# Substitutions in a minibinder against Chlamydia biotin synthetase

Target, biotin synthetase from Chlamydia (possibly a single domain): MKVIYYEVAKTPSTNTEAKRLMHLWDPYALTVVTTKHQTAGKGKFGKSWKSSPKDLLATFCFFLKVQDLDLSQLFRLGTEAVLMLTQELHIKASIKWPNDVLVHNKKLCGVLCETLPSQRHLGVALGIGINVNTPKEILDAIDQPAISLQAILGEEVDVGGLLEKLTTQIIQILRVHIADMLATQTDFRKI

Starting binder, 64 residues: METIRIVVPGPGYEKPLEELALAVRKKATKEEIKKGLKVAKKLDKEYPSKEIKKLIKYFEKKLK

Computed backbone of the complex, before any changes:
Amino acid sequence: MKVIYYEVAKTPSTNTEAKRLMHLWDPYALTVVTTKHQTAGKGKFGKSWKSSPKDLLATFCFFLKVQDLDLSQLFRLGTEAVLMLTQELHIKASIKWPNDVLVHNKKLCGVLCETLPSQRHLGVALGIGINVNTPKEILDAIDQPAISLQAILGEEVDVGGLLEKLTTQIIQILRVHIADMLATQTDFRKI
Amino acid sequence: METIRIVVPGPGYEKPLEELALAVRKKATKEEIKKGLKVAKKLDKEYPSKEIKKLIKYFEKKLK
Repeated sequence: MKVIYYEVAKTPSTNTEAKRLMHLWDPYALTVVTTKHQTAGKGKFGKSWKSSPKDLLATFCFFLKVQDLDLSQLFRLGTEAVLMLTQELHIKASIKWPNDVLVHNKKLCGVLCETLPSQRHLGVALGIGINVNTPKEILDAIDQPAISLQAILGEEVDVGGLLEKLTTQIIQILRVHIADMLATQTDFRKI
Repeated sequence: METIRIVVPGPGYEKPLEELALAVRKKATKEEIKKGLKVAKKLDKEYPSKEIKKLIKYFEKKLK
């Protein structure tokens, strides 16, 4: 399967950028929008997401052939992919329903899924923010308990490599859980 | 897994990003690929990178 990464140096958020680029999403690929700098990061219910250039900020973009899928199912895809990623790193994590992944009861990851109707299909922008190498000063300034992968593992983590592993987990979850709902123009079956 | 990476410097590169995005699509036309190659070569002169050089080779292969 084909994956197309768009790295934009600066954007209000990766979800905002992904929605702006929706007319360019290749139906035969997974589109991934990333940035090193979000100026207006978004969380669920209008809350903000604080981030740094050392974090993972990505929106996974694909089409579904159904118009009636519950948004909570889409949030679950994001949080489960992150759980599989943490398991690969030998980290015990849990989901704080519907959109947070916690380690030691501190927020590691937030998920924001947005949908956009498109003719006979549903566009999905599955945004994932992970505290990867977040400086302690920034973690301490967050208005809820937060932790980073670097703090858990005791060493700096390769953000690009982590993104590739996360993308692989997203592809596996899409293939296993919603393969029959993927739009005919998005062919994940070739994996 | 086939991966394609498009990296742009920042604000003001929205049109080049769009032209590259159209050119990497599975069903891109030959004209879209030619335009993408021209944009990629211009970016390579201004902001050379491993990623842009790979993209140039990708477009050149598709046009042969």

The site centered on the target's N-terminal strand, around V3 to E7. The binder's first strand paired with it through backbone hydrogen bonds, while the binder's first helix lay against target Y6, L21, H23 and L24. All structures and binding outcomes here were computational predictions, not measurements.

## Trial 1: G10Y

G10Y left the modelled interaction essentially unchanged. Glycine in this binder loop only grazed target A9, and the much larger tyrosine did no more. The starting design remained the lead.

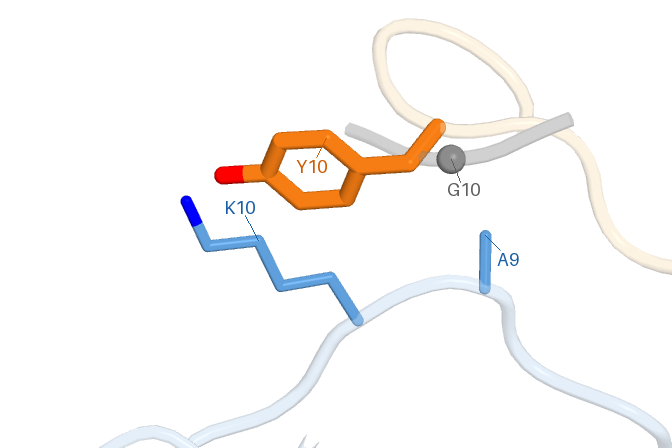
G10Y near target A9 and K10, with the old side chain gray, the new one orange and target residues blue. These views use one predicted model apiece and draw its polar contacts as dashes; the text counts only contacts that most of the models share.

## Trial 2: E2T and E14Q

Together, E2T and E14Q were disfavored by the calculation. On the binder's strand, threonine kept the backbone pairing but lost glutamate's contact with target K2. On the helix, Q14 gained a hydrogen bond to target R20. Both substitutions removed negative charge near a basic target residue, a possible cost, but neither was tested alone.

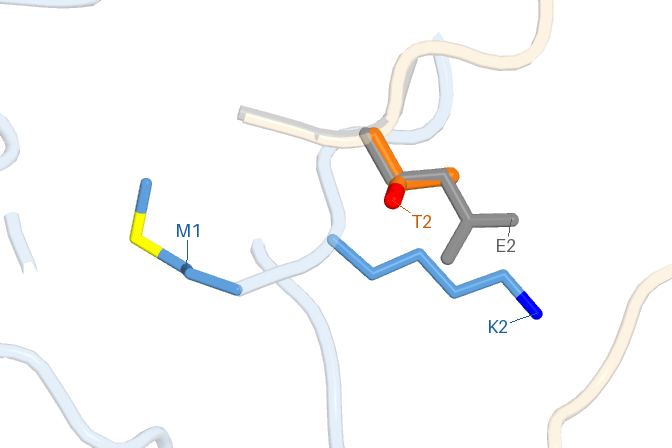
E2T beside target M1 and K2.

## Trial 3: V24P

With V24P, the modelled interaction got much weaker. The binder's valine had rested against target I4, with its backbone hydrogen-bonded to target K2. The variant could not be placed reliably. Proline lacks an amide hydrogen and probably distorted the end of this helix.

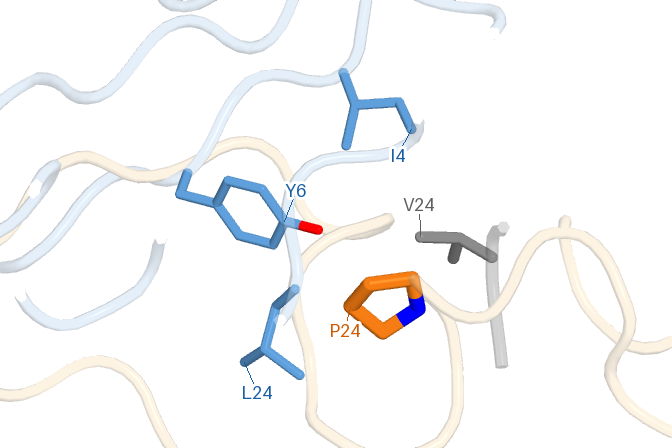
V24P laid onto the earlier design's pose, with target I4, Y6 and L24.

## Trial 4: K26N

The calculation favored K26N, which became the current lead. Like lysine, asparagine in this binder loop touched target Y28 and made a backbone hydrogen bond to target D26. Elsewhere, binder E2 gained a salt bridge to target K2 and the helix contacts shifted. Removing a positive charge near target K2 may have helped, though the local contacts offered no explanation.

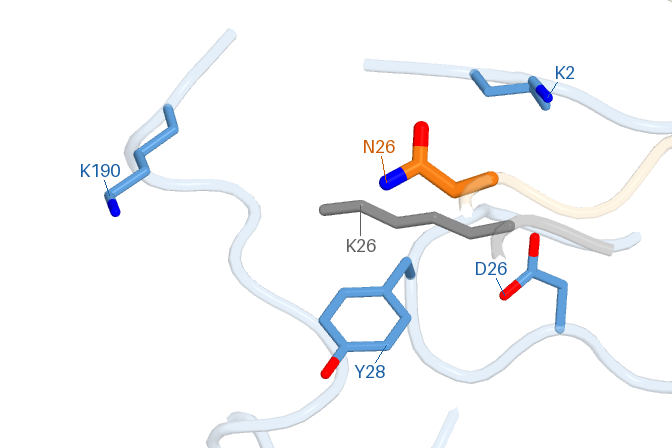
K26N among target K2, D26, Y28 and K190.

## Trial 5: T3V

T3V weakened the modelled interaction and was not kept. Threonine and valine, both β-branched and suited to a strand, each lay against target Y5. Elsewhere, binder E2 lost its salt bridge and the helix traded contacts, with no clear link to the substitution.

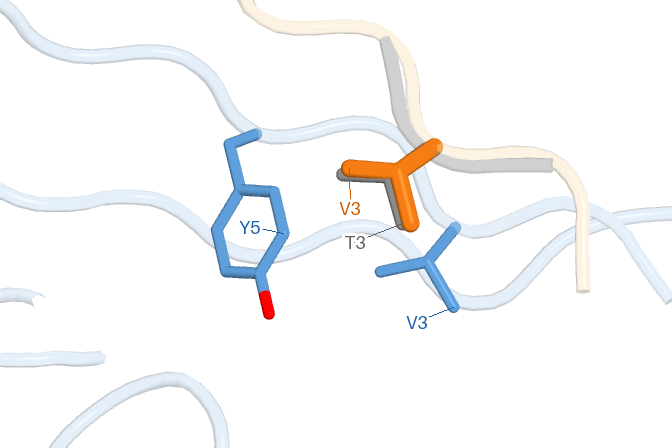
T3V next to target V3 and Y5.

## Trial 6: M1W

M1W made no appreciable difference to the calculation, so the lead stayed. The binder's terminal methionine had touched target V3 and I171, and tryptophan also reached target M1 and T168. Extra contact at a probably mobile chain end seemed to be worth little.

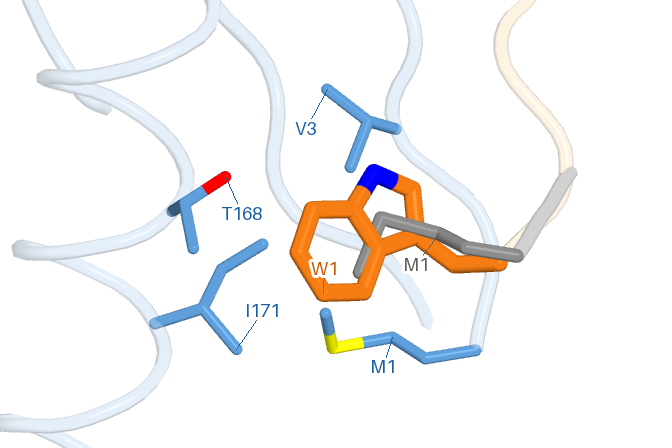
M1W with target M1, V3, T168 and I171.

## Trial 7: K27I

K27I was strongly disfavored by the calculation. The binder's lysine had lain against target Y28, which isoleucine hardly reached, and binder E2 lost its salt bridge. A long, flexible side chain may fit this loop better than a short, branched one.

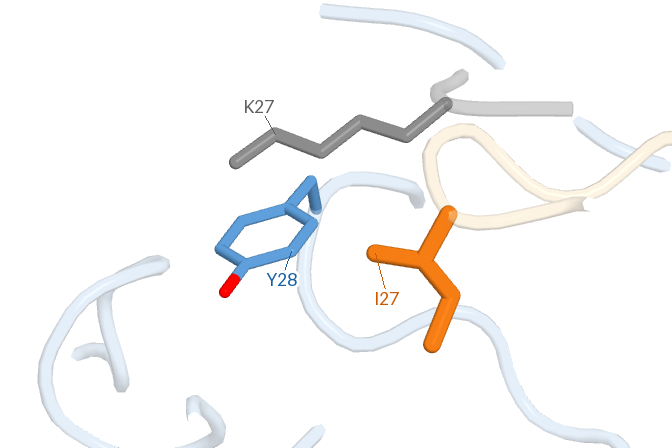
K27I beside target Y28.

## Trial 8: E18M

The modelled interaction got weaker with E18M. Both side chains reached from the binder's helix to target H23 and L24, so the contacts did not explain the loss. Glutamate could hydrogen-bond to that histidine, as it had in the starting design, which suggested a preference for polarity.

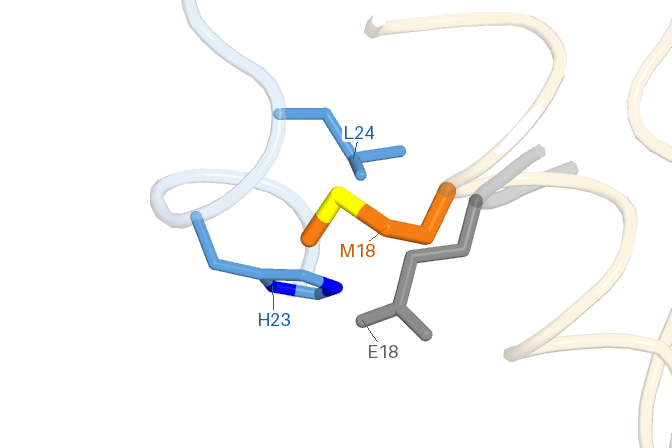
E18M against target H23 and L24.

## Trial 9: I6N and Y13L

Combining I6N and Y13L made the modelled interaction far weaker. Binder I6 had paired with the backbone of target Y5 and E7 and rested against target Y6, whereas binder Y13 had no consistent target contact. The variant had no dependable docked position. Asparagine, polar and a poor strand former, was the likelier cause, but Y13L could have disturbed the fold.

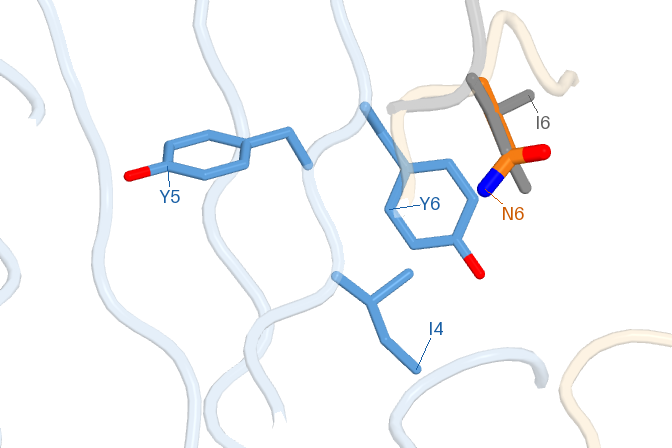
I6N opposite target I4, Y5 and Y6.

## Trial 10: V8Y

V8Y strengthened the modelled interaction and joined K26N in the current lead. At the end of the binder's strand, valine had paired with the backbone of target E7 and touched target V8. Tyrosine kept both, extended the pairing to target A9, lay against target Y6, E7 and E17, and hydrogen-bonded to E17. A ring with a polar tip seemed to suit this partly hydrophobic, partly acidic patch.

Elsewhere, binder E14 gained a salt bridge to target R20, and binder N26 exchanged target D26 and Y28 for a hydrogen bond to target K2.

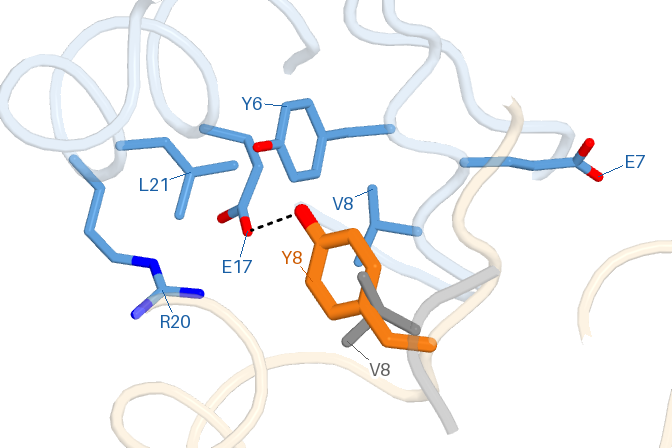
V8Y among target Y6, E7, V8, E17, R20 and L21.

## Trial 11: T3V and K15E

The calculation was indifferent to T3V with K15E, and neither was kept. Valine preserved the contact with target Y5. Binder position 15, on the first helix, did not consistently engage the target with either charge.

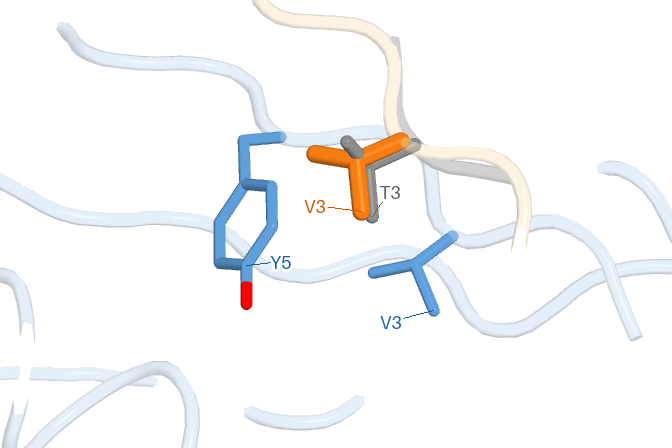
T3V with target V3 and Y5.

## Trial 12: L17Y

For L17Y, the modelled interaction got much weaker. Leucine on the binder's helix had rested against target Y6, and tyrosine added target L21. However, binder Y8 lost its packing with target E7 and its pairing with target A9, and binder E2 lost its salt bridge. The larger ring probably crowded the interface and displaced the strand.

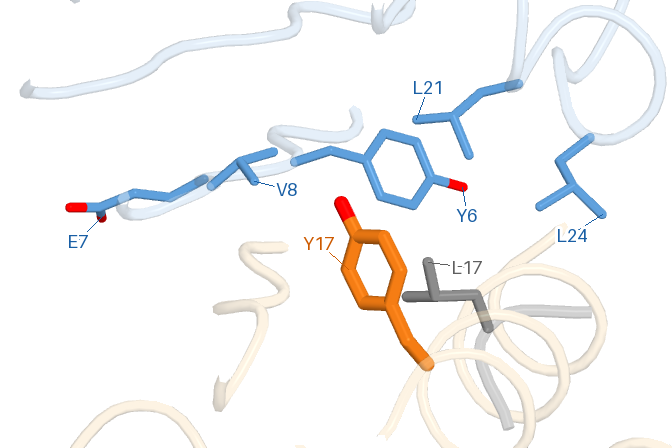
L17Y near target Y6, E7, V8, L21 and L24.

## Trial 13: T3V and E32Q

T3V with E32Q left the modelled interaction about level, and the lead stood. Valine again met target Y5. On the binder's second helix, glutamine gave up a marginal contact with target I191, while binder V24 lost touch with target I4, at no evident net cost.

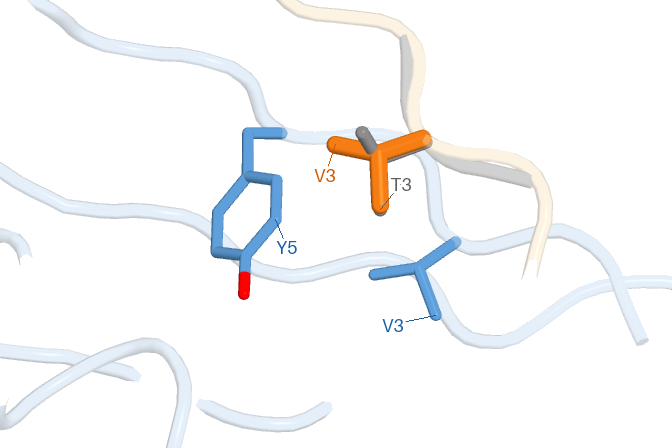
T3V alongside target V3 and Y5.

## Trial 14: T3V

On its own, T3V was neither favored nor disfavored by the calculation and was not adopted. The contact with target Y5 persisted. The same substitution had been disfavored before V8Y, so its effect may have depended on the surrounding sequence.

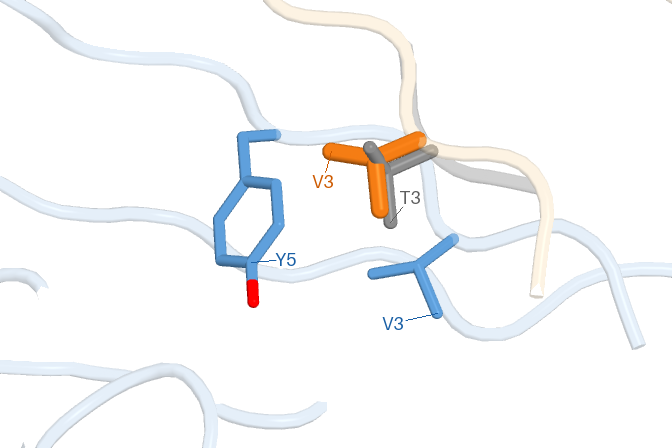
T3V facing target V3 and Y5.

## Trial 15: E2R and E32D

E2R and E32D together produced no real change in the modelled interaction, leaving the lead in place. Arginine kept the backbone pairing with target V3 but lost the salt bridge to target K2, and binder D32 made no lasting target contact. That salt bridge therefore looked dispensable here.

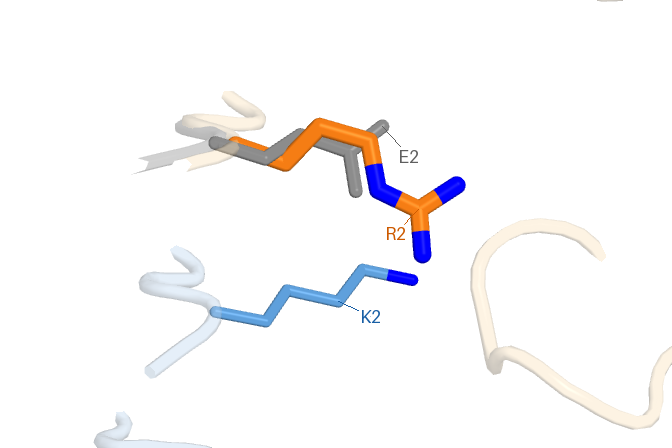
E2R beside target K2.

## Trial 16: T3V and I52N

T3V with I52N was favored by the calculation, and both entered the current lead. Valine lay against target Y5 as threonine had. Binder position 52, on the third helix, had no stable target contact before or after. Since T3V alone had been neutral on the same lead, the gain presumably involved I52N, alone or in combination, but the contacts did not show how.

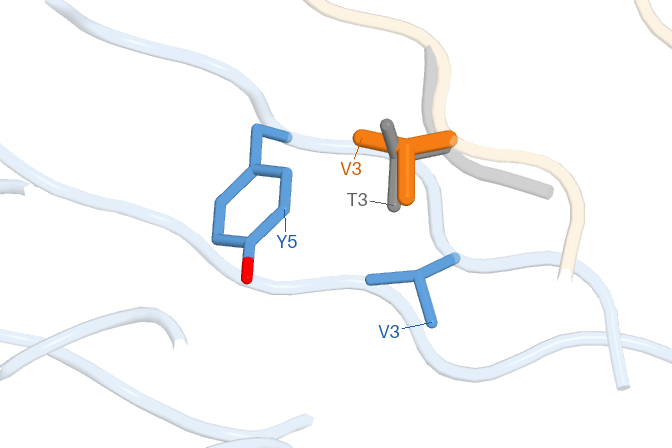
T3V near target V3 and Y5.

## Trial 17: R5K

The modelled interaction held steady with R5K, which was not kept. Both side chains on the binder's strand lay against target Y5, but lysine formed its salt bridge with target E7 rather than E164. Binder E51 also no longer sat close to the like-charged target E7. Either acidic partner appeared to serve.

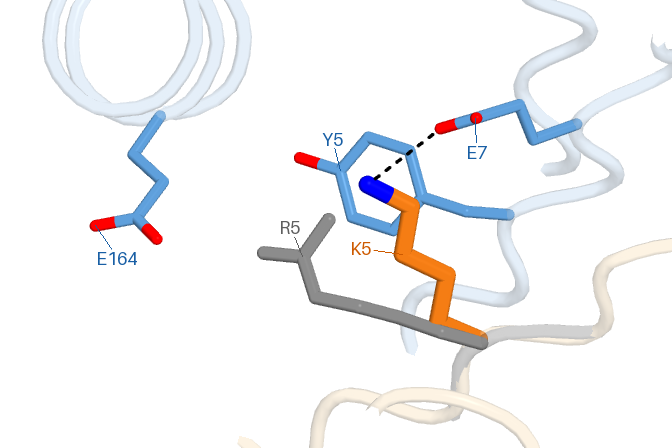
R5K with target Y5, E7 and E164.

## The best design and what the target wants

The best design carried T3V, V8Y, K26N and I52N. The calculation strongly favored it over the start and placed its interface with confidence.

Final sequence: MEVIRIVYPGPGYEKPLEELALAVRNKATKEEIKKGLKVAKKLDKEYPSKENKKLIKYFEKKLK

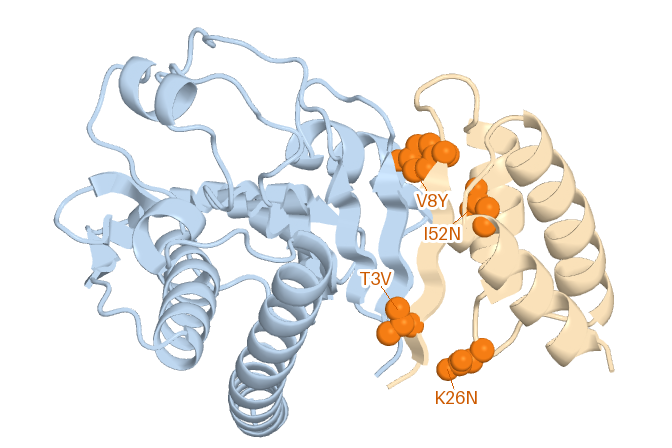
The final complex, with the target pale blue, the binder pale orange and side chains that differ from the start as orange spheres.

The predictions favor a binder whose residues 2 to 8 pair with the target's N-terminal strand. Along that binder strand, they support threonine or valine at 3 and a basic residue at 5, both against target Y5, isoleucine at 6 against target Y6, and tyrosine at 8 reaching target E17.

On the binder's helix and following loop, they favor leucine over tyrosine at 17, glutamate over methionine at 18 beside target H23, asparagine over lysine at 26, and lysine over isoleucine at 27. Asparagine at 52 was favored alongside valine at 3, for reasons that remained unclear.

The predictions argue against proline at binder position 24, extra bulk at 17 and, less certainly, asparagine at 6. Larger rings at 1 and 10 brought no computed benefit, so added contact alone is a poor guide on this target.